# Side-chain chemistry at a minibinder interface with a DUF2795 protein

The site considered here, on a DUF2795 domain-containing protein from Streptomyces, poses a problem of mixed chemistry. Prolines and a phenylalanine lie beside charged side chains and polar loops, so a binder must cover nonpolar surface while accommodating groups that water already solvates well.

The target sequence is: MAGISPPDLQKALSGVGYPADSEQLRQAAEHNHAPKEVTDRISHLGKRTFENPAEVSKAVFRDE

The starting design is a minibinder of 92 residues: EVKLHGYTGEEFKKLSVEEKQRLLNNVEDDMKKFLKEAGDTVEEKVEYIFEYLDILEEALKEPGLSKEVRGKVESVMSKLVMIVWEKIKAHQ

A model of the two together, with the target as the first chain:
């Protein structure tokens, strides 16, 4: 559960254009060859739009 | 109650663009003060950091903020997320 570090998440989402929804984040993570754990966690964020990377990190860690 | 520069999230939202810009330009100093006041348990500290992050997230919705100030706020948010992760990891 706490296996995703903030740097890992930032690397996984490198190059994302914000605002971005969960599917765009998942696709970016796959493009960046992120571990399956990262892409699975992103897919569980639900269908919402994120305005910046820090919002994504907050959502990921608050649910843990 | 968690506050940014002495304001609740609702109070901060009502400030003028100029005041938001001025206060957020000093957000790192406010973060350091906030962290010194952190709660007594890991769980309280994490909860309070999430509340502080909520206020910052809402503050970033102000379109009149300069790119420089936005960068400072985002840098503080990144530091706080790292702190949360370190506390969770250390508590395992």
């Amino acid at each position: 559960m706490a296996g995703i570090s903030p740097p890992d998440l930032q690397k996984a989402l490198s190059g994302v254009g914000y605002p971005a929804d969960s599917e765009q984040l998942r696709q970016a993570a796959e493009h960046n060859h992120a571990p399956k754990e990262v892409t699975d966690r992103i897919s569980h964020l639900g269908k919402r739009t994120f305005e910046n990377p820090a919002e994504v990190s907050k959502a990921v860690f608050r649910d843990e | 109650e968690v506050k940014l520069h002495g304001y609740t999230g609702e109070e901060f939202k009502k400030l003028s663009v100029e005041e938001k810009q001025r206060l957020l330009n000093n957000v790192e100093d406010d973060m350091k003060k906030f962290l010194k006041e952190a709660g007594d348990t890991v769980e309280e500290k994490v909860e309070y950091i999430f509340e502080y992050l909520d206020i910052l997230e809402e503050a970033l919705k102000e379109p009149g903020l300069s790119k420089e100030v936005r960068g400072k706020v985002e840098s503080v948010m990144s530091k706080l997320v790292m702190i949360v992760w370190e506390k969770i990891k250390a508590h395992q």

On the binder's third helix, F50 rests against target K58, F61 and R62, and L53 against target K58. Binder D54 forms salt bridges with target K58 and R62, and binder E57 with K58. On the fourth helix, M77, V81, M82 and W85 together cover target residues I4 to P7, A54, S57 and F61.

Each variant is made from, and compared with, the best design so far, called the working design. All structures and effects come from comparing computed models of the complex, and none is measured.

## The rim and the middle of the fourth helix

The first substitution is E to I at position 74, where the glutamate only grazes target N52. If the binder acquires it, the complex is predicted to be more stable, and the variant becomes the working design. The isoleucine packs against N52, probably because a compact nonpolar group settles there more readily than a hydrated carboxylate.

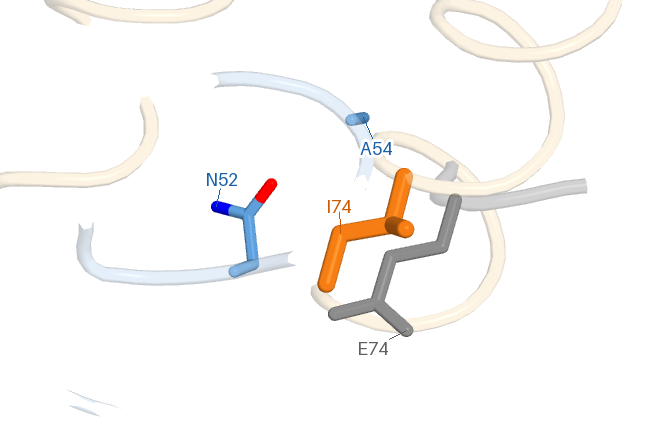
E to I at position 74, with the old side chain in gray, the new one in orange, and target N52 and A54 in blue. Each close-up shows one of several predicted models, with close polar atoms joined by dashes; only those that persist from model to model count as bonds in the text.

E to D at position 51 shortens a side chain in marginal contact with target R62. On assessment, the binder is expected to perform like the working design, which is kept. The aspartate is just as peripheral, suggesting that the length of this acid matters little.

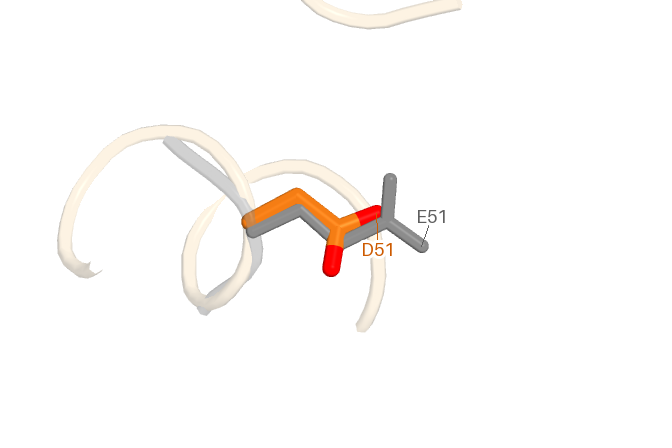
E to D at position 51, with no target residue close enough to be drawn.

V to W at position 81 enlarges a residue seated against target S57 and F61. The predicted consequence is greatly weakened binding, so the valine stays. No reliable arrangement of the complex emerges, but an indole ring plausibly cannot fit the space that valine fills.

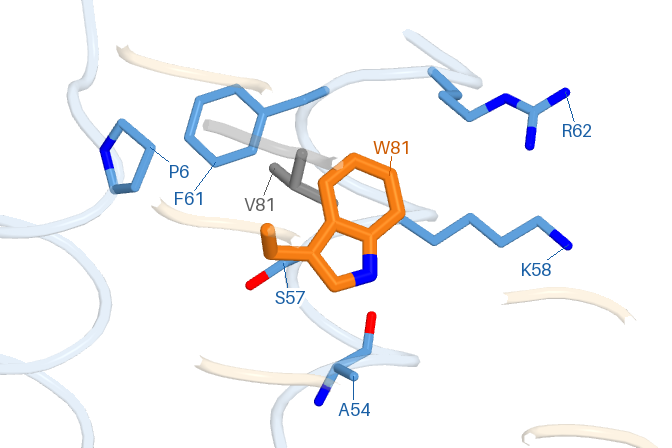
V to W at position 81, among target P6, A54, S57, K58, F61 and R62.

The next variant combines I to Y at position 74 with S to Q at position 78. The isoleucine lies against target N52, and the serine scarcely reaches target A54. This variant shows reduced binding in the model and is set aside. The tyrosine still meets N52, and the glutamine gains a hydrogen bond to target S57. Added bulk may outweigh that bond, although neither substitution can be blamed individually.

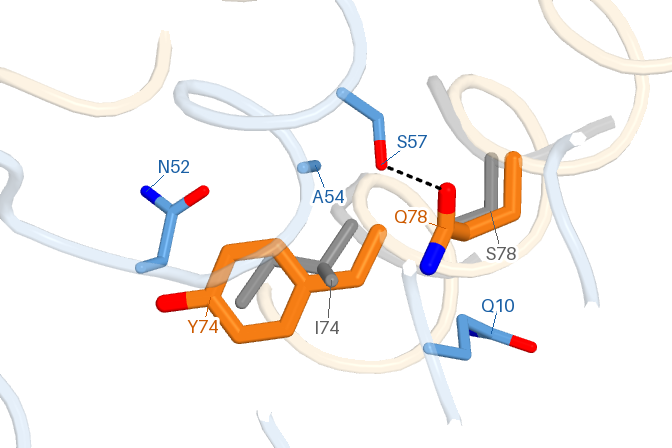
I to Y at position 74 and S to Q at position 78, with target Q10, N52, A54 and S57.

## The surface around target K58 and F61

F to E at position 50 puts a charge in place of the ring that spans target K58, F61 and R62. The variant is flagged as probably far looser than the working design, and its pose cannot be modelled with confidence. An acid might seem suited to two basic neighbors, but the ring likely uses their hydrocarbon stems, together with F61, as a nonpolar surface.

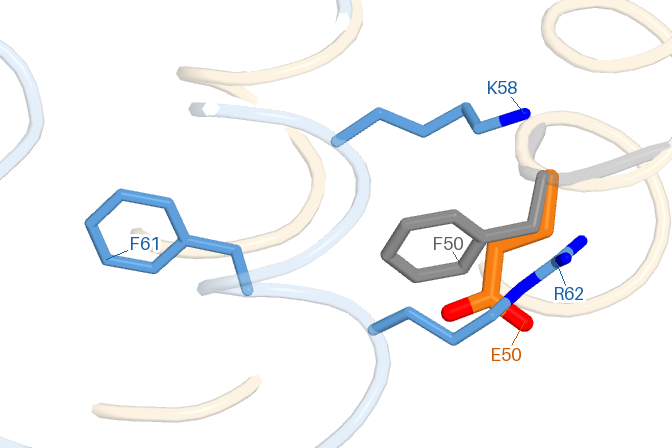
F to E at position 50, laid onto the earlier pose beside target K58, F61 and R62.

L to A at position 53 trims a side chain that leans on target K58. With this substitution, the complex is expected to be more stable, and it is carried forward. The alanine only brushes K58, while binder V81 now packs against that lysine. Removing bulk may let the lysine settle between the two binder helices.

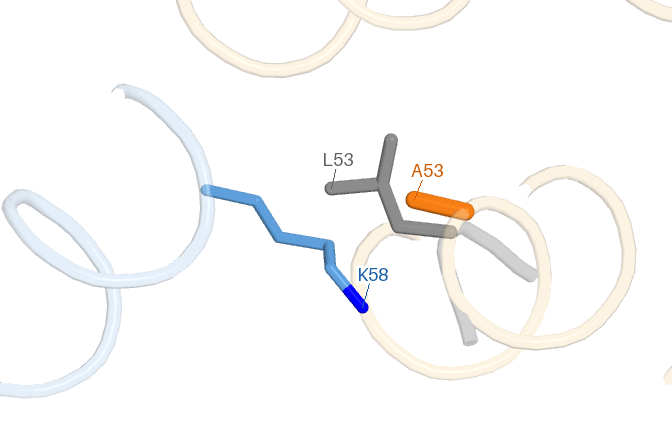
L to A at position 53, beside target K58.

F to S at position 50 exchanges the ring lying on target K58, F61 and R62 for a small polar group. The binder is predicted to fall far short of the working design and has no dependable pose. Since serine is neutral, loss of the ring's packing is a likelier common explanation for this result and the glutamate's than charge alone.

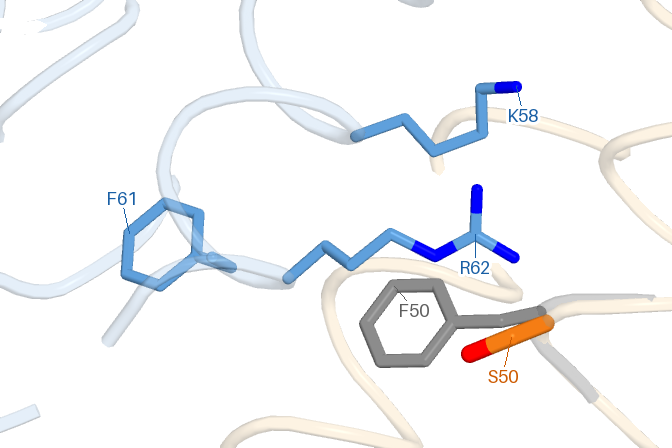
F to S at position 50, superimposed on the earlier pose with target K58, F61 and R62.

W to D at position 85 replaces an indole that hydrogen-bonds to the backbone of target I4 and covers target S5, P6 and F61. The computed consequence is severely weakened binding, and the tryptophan is retained. The new contacts are uncertain, but aspartate can neither donate that bond nor cover that surface, and burying its charge would presumably be costly.

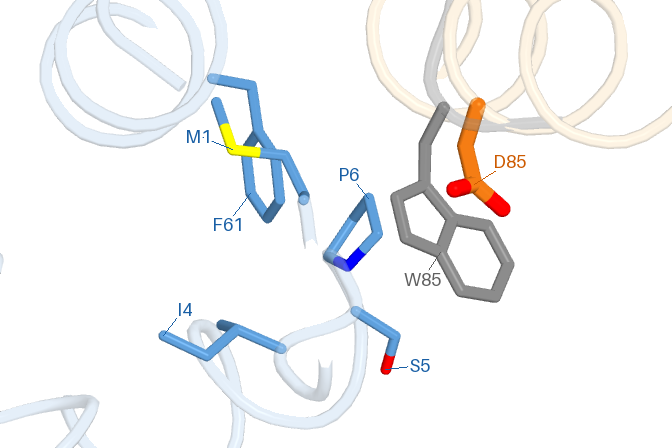
W to D at position 85, laid onto the earlier pose with target M1, I4, S5, P6 and F61.

F to L at position 50 is paired with L to S at position 60. The phenylalanine contacts target K58, F61 and R62, whereas binder L60 only skims target N52. The variant shows sharply reduced predicted binding and is not kept. Binder L50 meets only target R62, through packing and a backbone hydrogen bond, and binder S60 grazes target E55. Binder V84 and I88 now contact F61, while W85 loses its bond to target I4. The interface may shift for want of the ring, though the serine could also contribute.

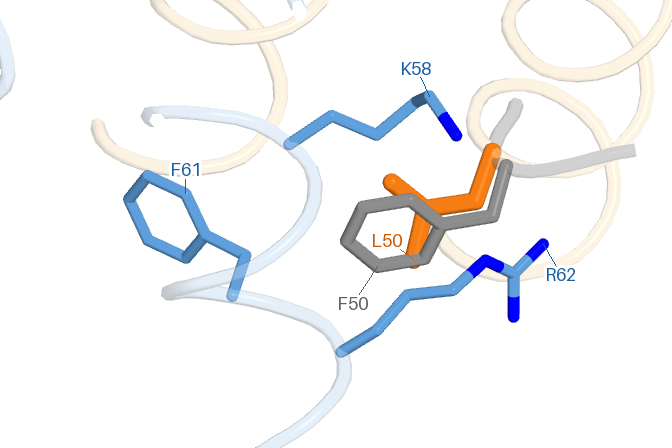
F to L at position 50, with target K58, F61 and R62.

## The target's loops and the margins of the site

I to R at position 88 alters a residue that hardly reaches target M1 and E64. The prediction marks this variant as probably tighter than the working design, which it replaces. The arginine hydrogen-bonds to the backbone of target F61 and R62, and lies along E64, forming a salt bridge. Carbonyl groups at the end of a helix lack their usual partners, which likely makes a long, positively charged donor suitable here.

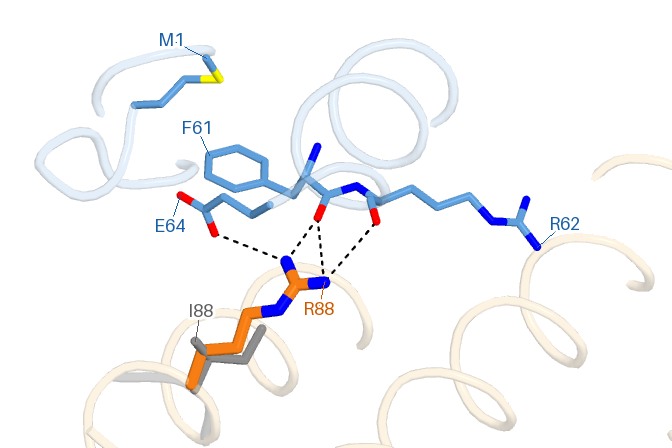
I to R at position 88, with target M1, F61, R62 and E64.

I to W at position 74 enlarges the side chain resting on target N52. Should the binder acquire it, the complex is predicted to be less stable, so isoleucine remains. The tryptophan reaches both N52 and target P53, but binder M77 loses contact with target E55, and binder V81 with target K58. The ring may prop the neighboring surfaces apart, a reading consistent with the earlier tyrosine variant.

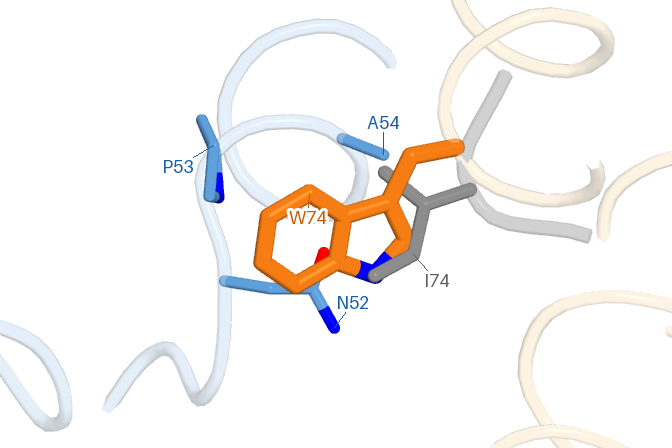
I to W at position 74, with target N52, P53 and A54.

E to R at position 51 reverses a charge at the fringe of target R62. Assessed in the model, the binder performs about as well as the working design, which stands. The arginine also makes only glancing contact. With glutamate, aspartate and arginine all comparable, this position probably faces mostly solvent.

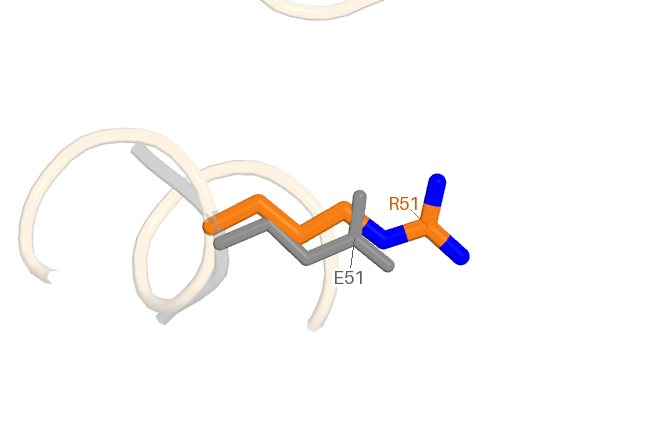
E to R at position 51, with no target residue near enough to appear.

E to R at position 47 is combined with V to A at position 84, and neither original residue has a steady contact with the target. The predicted consequence is strengthened binding, so both enter the working design. Neither new residue makes a steady contact either, and binder V81 loses its packing on target P6. The contacts do not explain the gain, which cannot be assigned to either substitution alone.

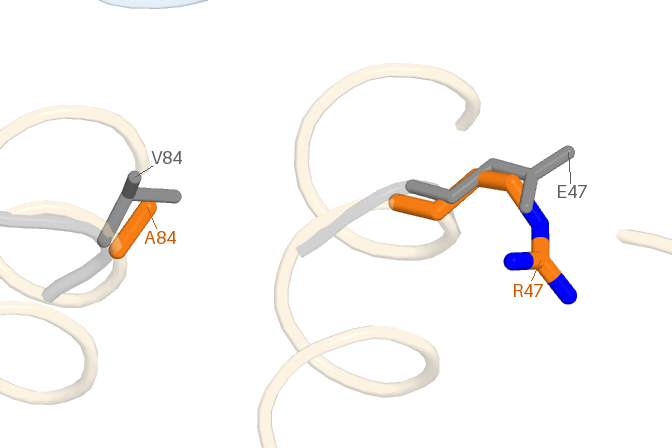
E to R at position 47 and V to A at position 84, with no target residue within drawing range.

## The aromatic and charged contacts

F to E at position 50 now accompanies R to L at position 88. The phenylalanine sits on target K58, F61 and R62, while the arginine bonds to the backbone of the latter two and rests on target E64. The variant shows greatly reduced binding in the prediction, with no trustworthy pose, and is dropped. Glutamate at position 50 has a similar effect alone in an earlier variant, so the cost of the leucine cannot be separated out.

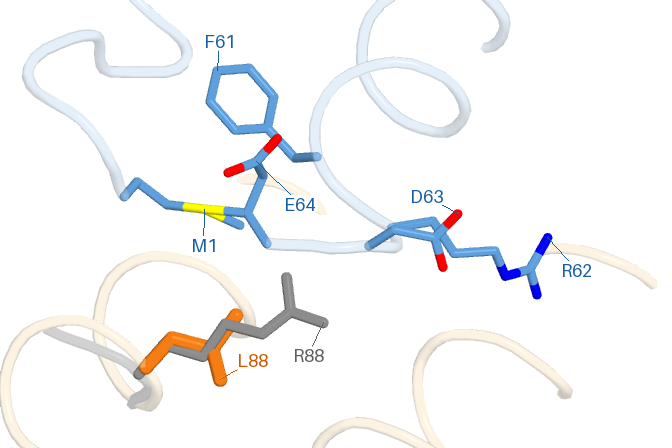
R to L at position 88, laid onto the earlier pose with target M1, F61, R62, D63 and E64.

W to I at position 85 puts an aliphatic group in place of the indole that bonds to the backbone of target I4 and lies over target S5, P6 and F61. The model flags it as probably looser than the working design, which keeps its tryptophan. Isoleucine still meets P6 and F61, but the I4 bond and S5 contact disappear, and binder M82 parts from target P7. The loss is smaller than with aspartate, suggesting that nonpolar packing supplies part of what tryptophan offers.

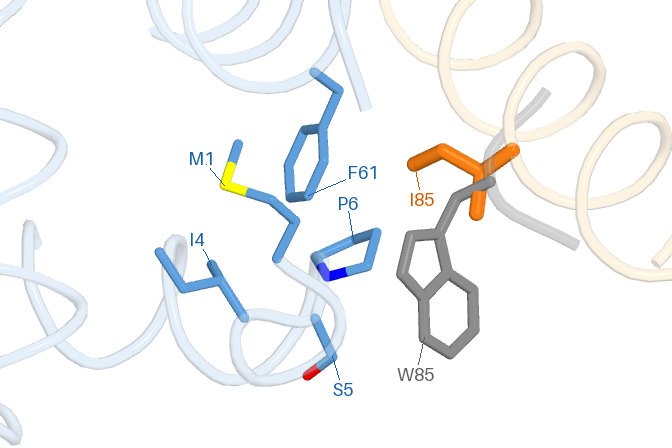
W to I at position 85, with target M1, I4, S5, P6 and F61.

E to N at position 57 neutralizes a residue that forms salt bridges with target R48 and K58 and packs against both K58 and the like-charged target E55. Given this substitution, the complex is expected to be about as stable as before, and the working design is unchanged. The asparagine keeps the packing and hydrogen-bonds to E55, although binder M77 loses its E55 contact. The new bond and relief of repulsion may offset the lost salt bridges.

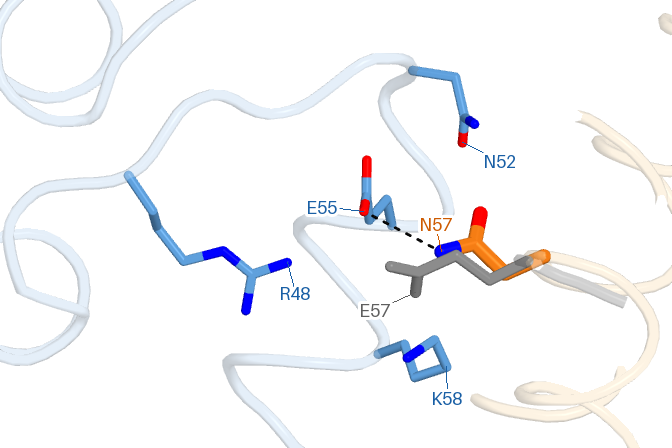
E to N at position 57, with target R48, N52, E55 and K58.

## The interface as a whole

The best design of the series carries E to R at position 47, L to A at 53, E to I at 74, V to A at 84 and I to R at 88. It is predicted to bind far better than the starting design, with a confidently modelled interface. Its sequence is: EVKLHGYTGEEFKKLSVEEKQRLLNNVEDDMKKFLKEAGDTVEEKVRYIFEYADILEEALKEPGLSKEVRGKVISVMSKLVMIAWEKRKAHQ

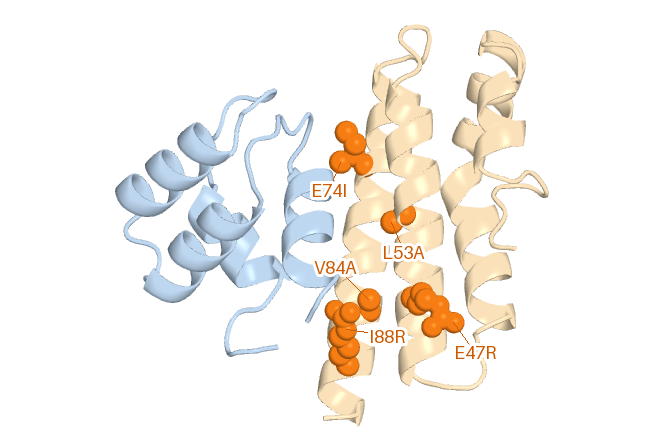
The final complex, with the target in pale blue, the binder in pale orange and the side chains that differ from the start as orange spheres.

The predictions favor a binder that surrounds target F61 with well-fitted nonpolar groups: phenylalanine at position 50, a compact valine at 81, and tryptophan at 85, which also bonds to the target backbone. Around this core they favor alanine over leucine at 53, a medium-sized aliphatic residue at 74, and arginine at 88 to meet the end of the target helix. Binder D54 keeps its salt bridges, and M77 and M82 their packing, but these positions are untested. Arginine at 47 and alanine at 84 are supported only as a pair, while position 51 tolerates either charge and 57 accepts asparagine. The predictions argue against giving up the rings at 50 and 85, especially for polar or charged groups, and against placing a bulky aromatic residue at 74 or, above all, at 81.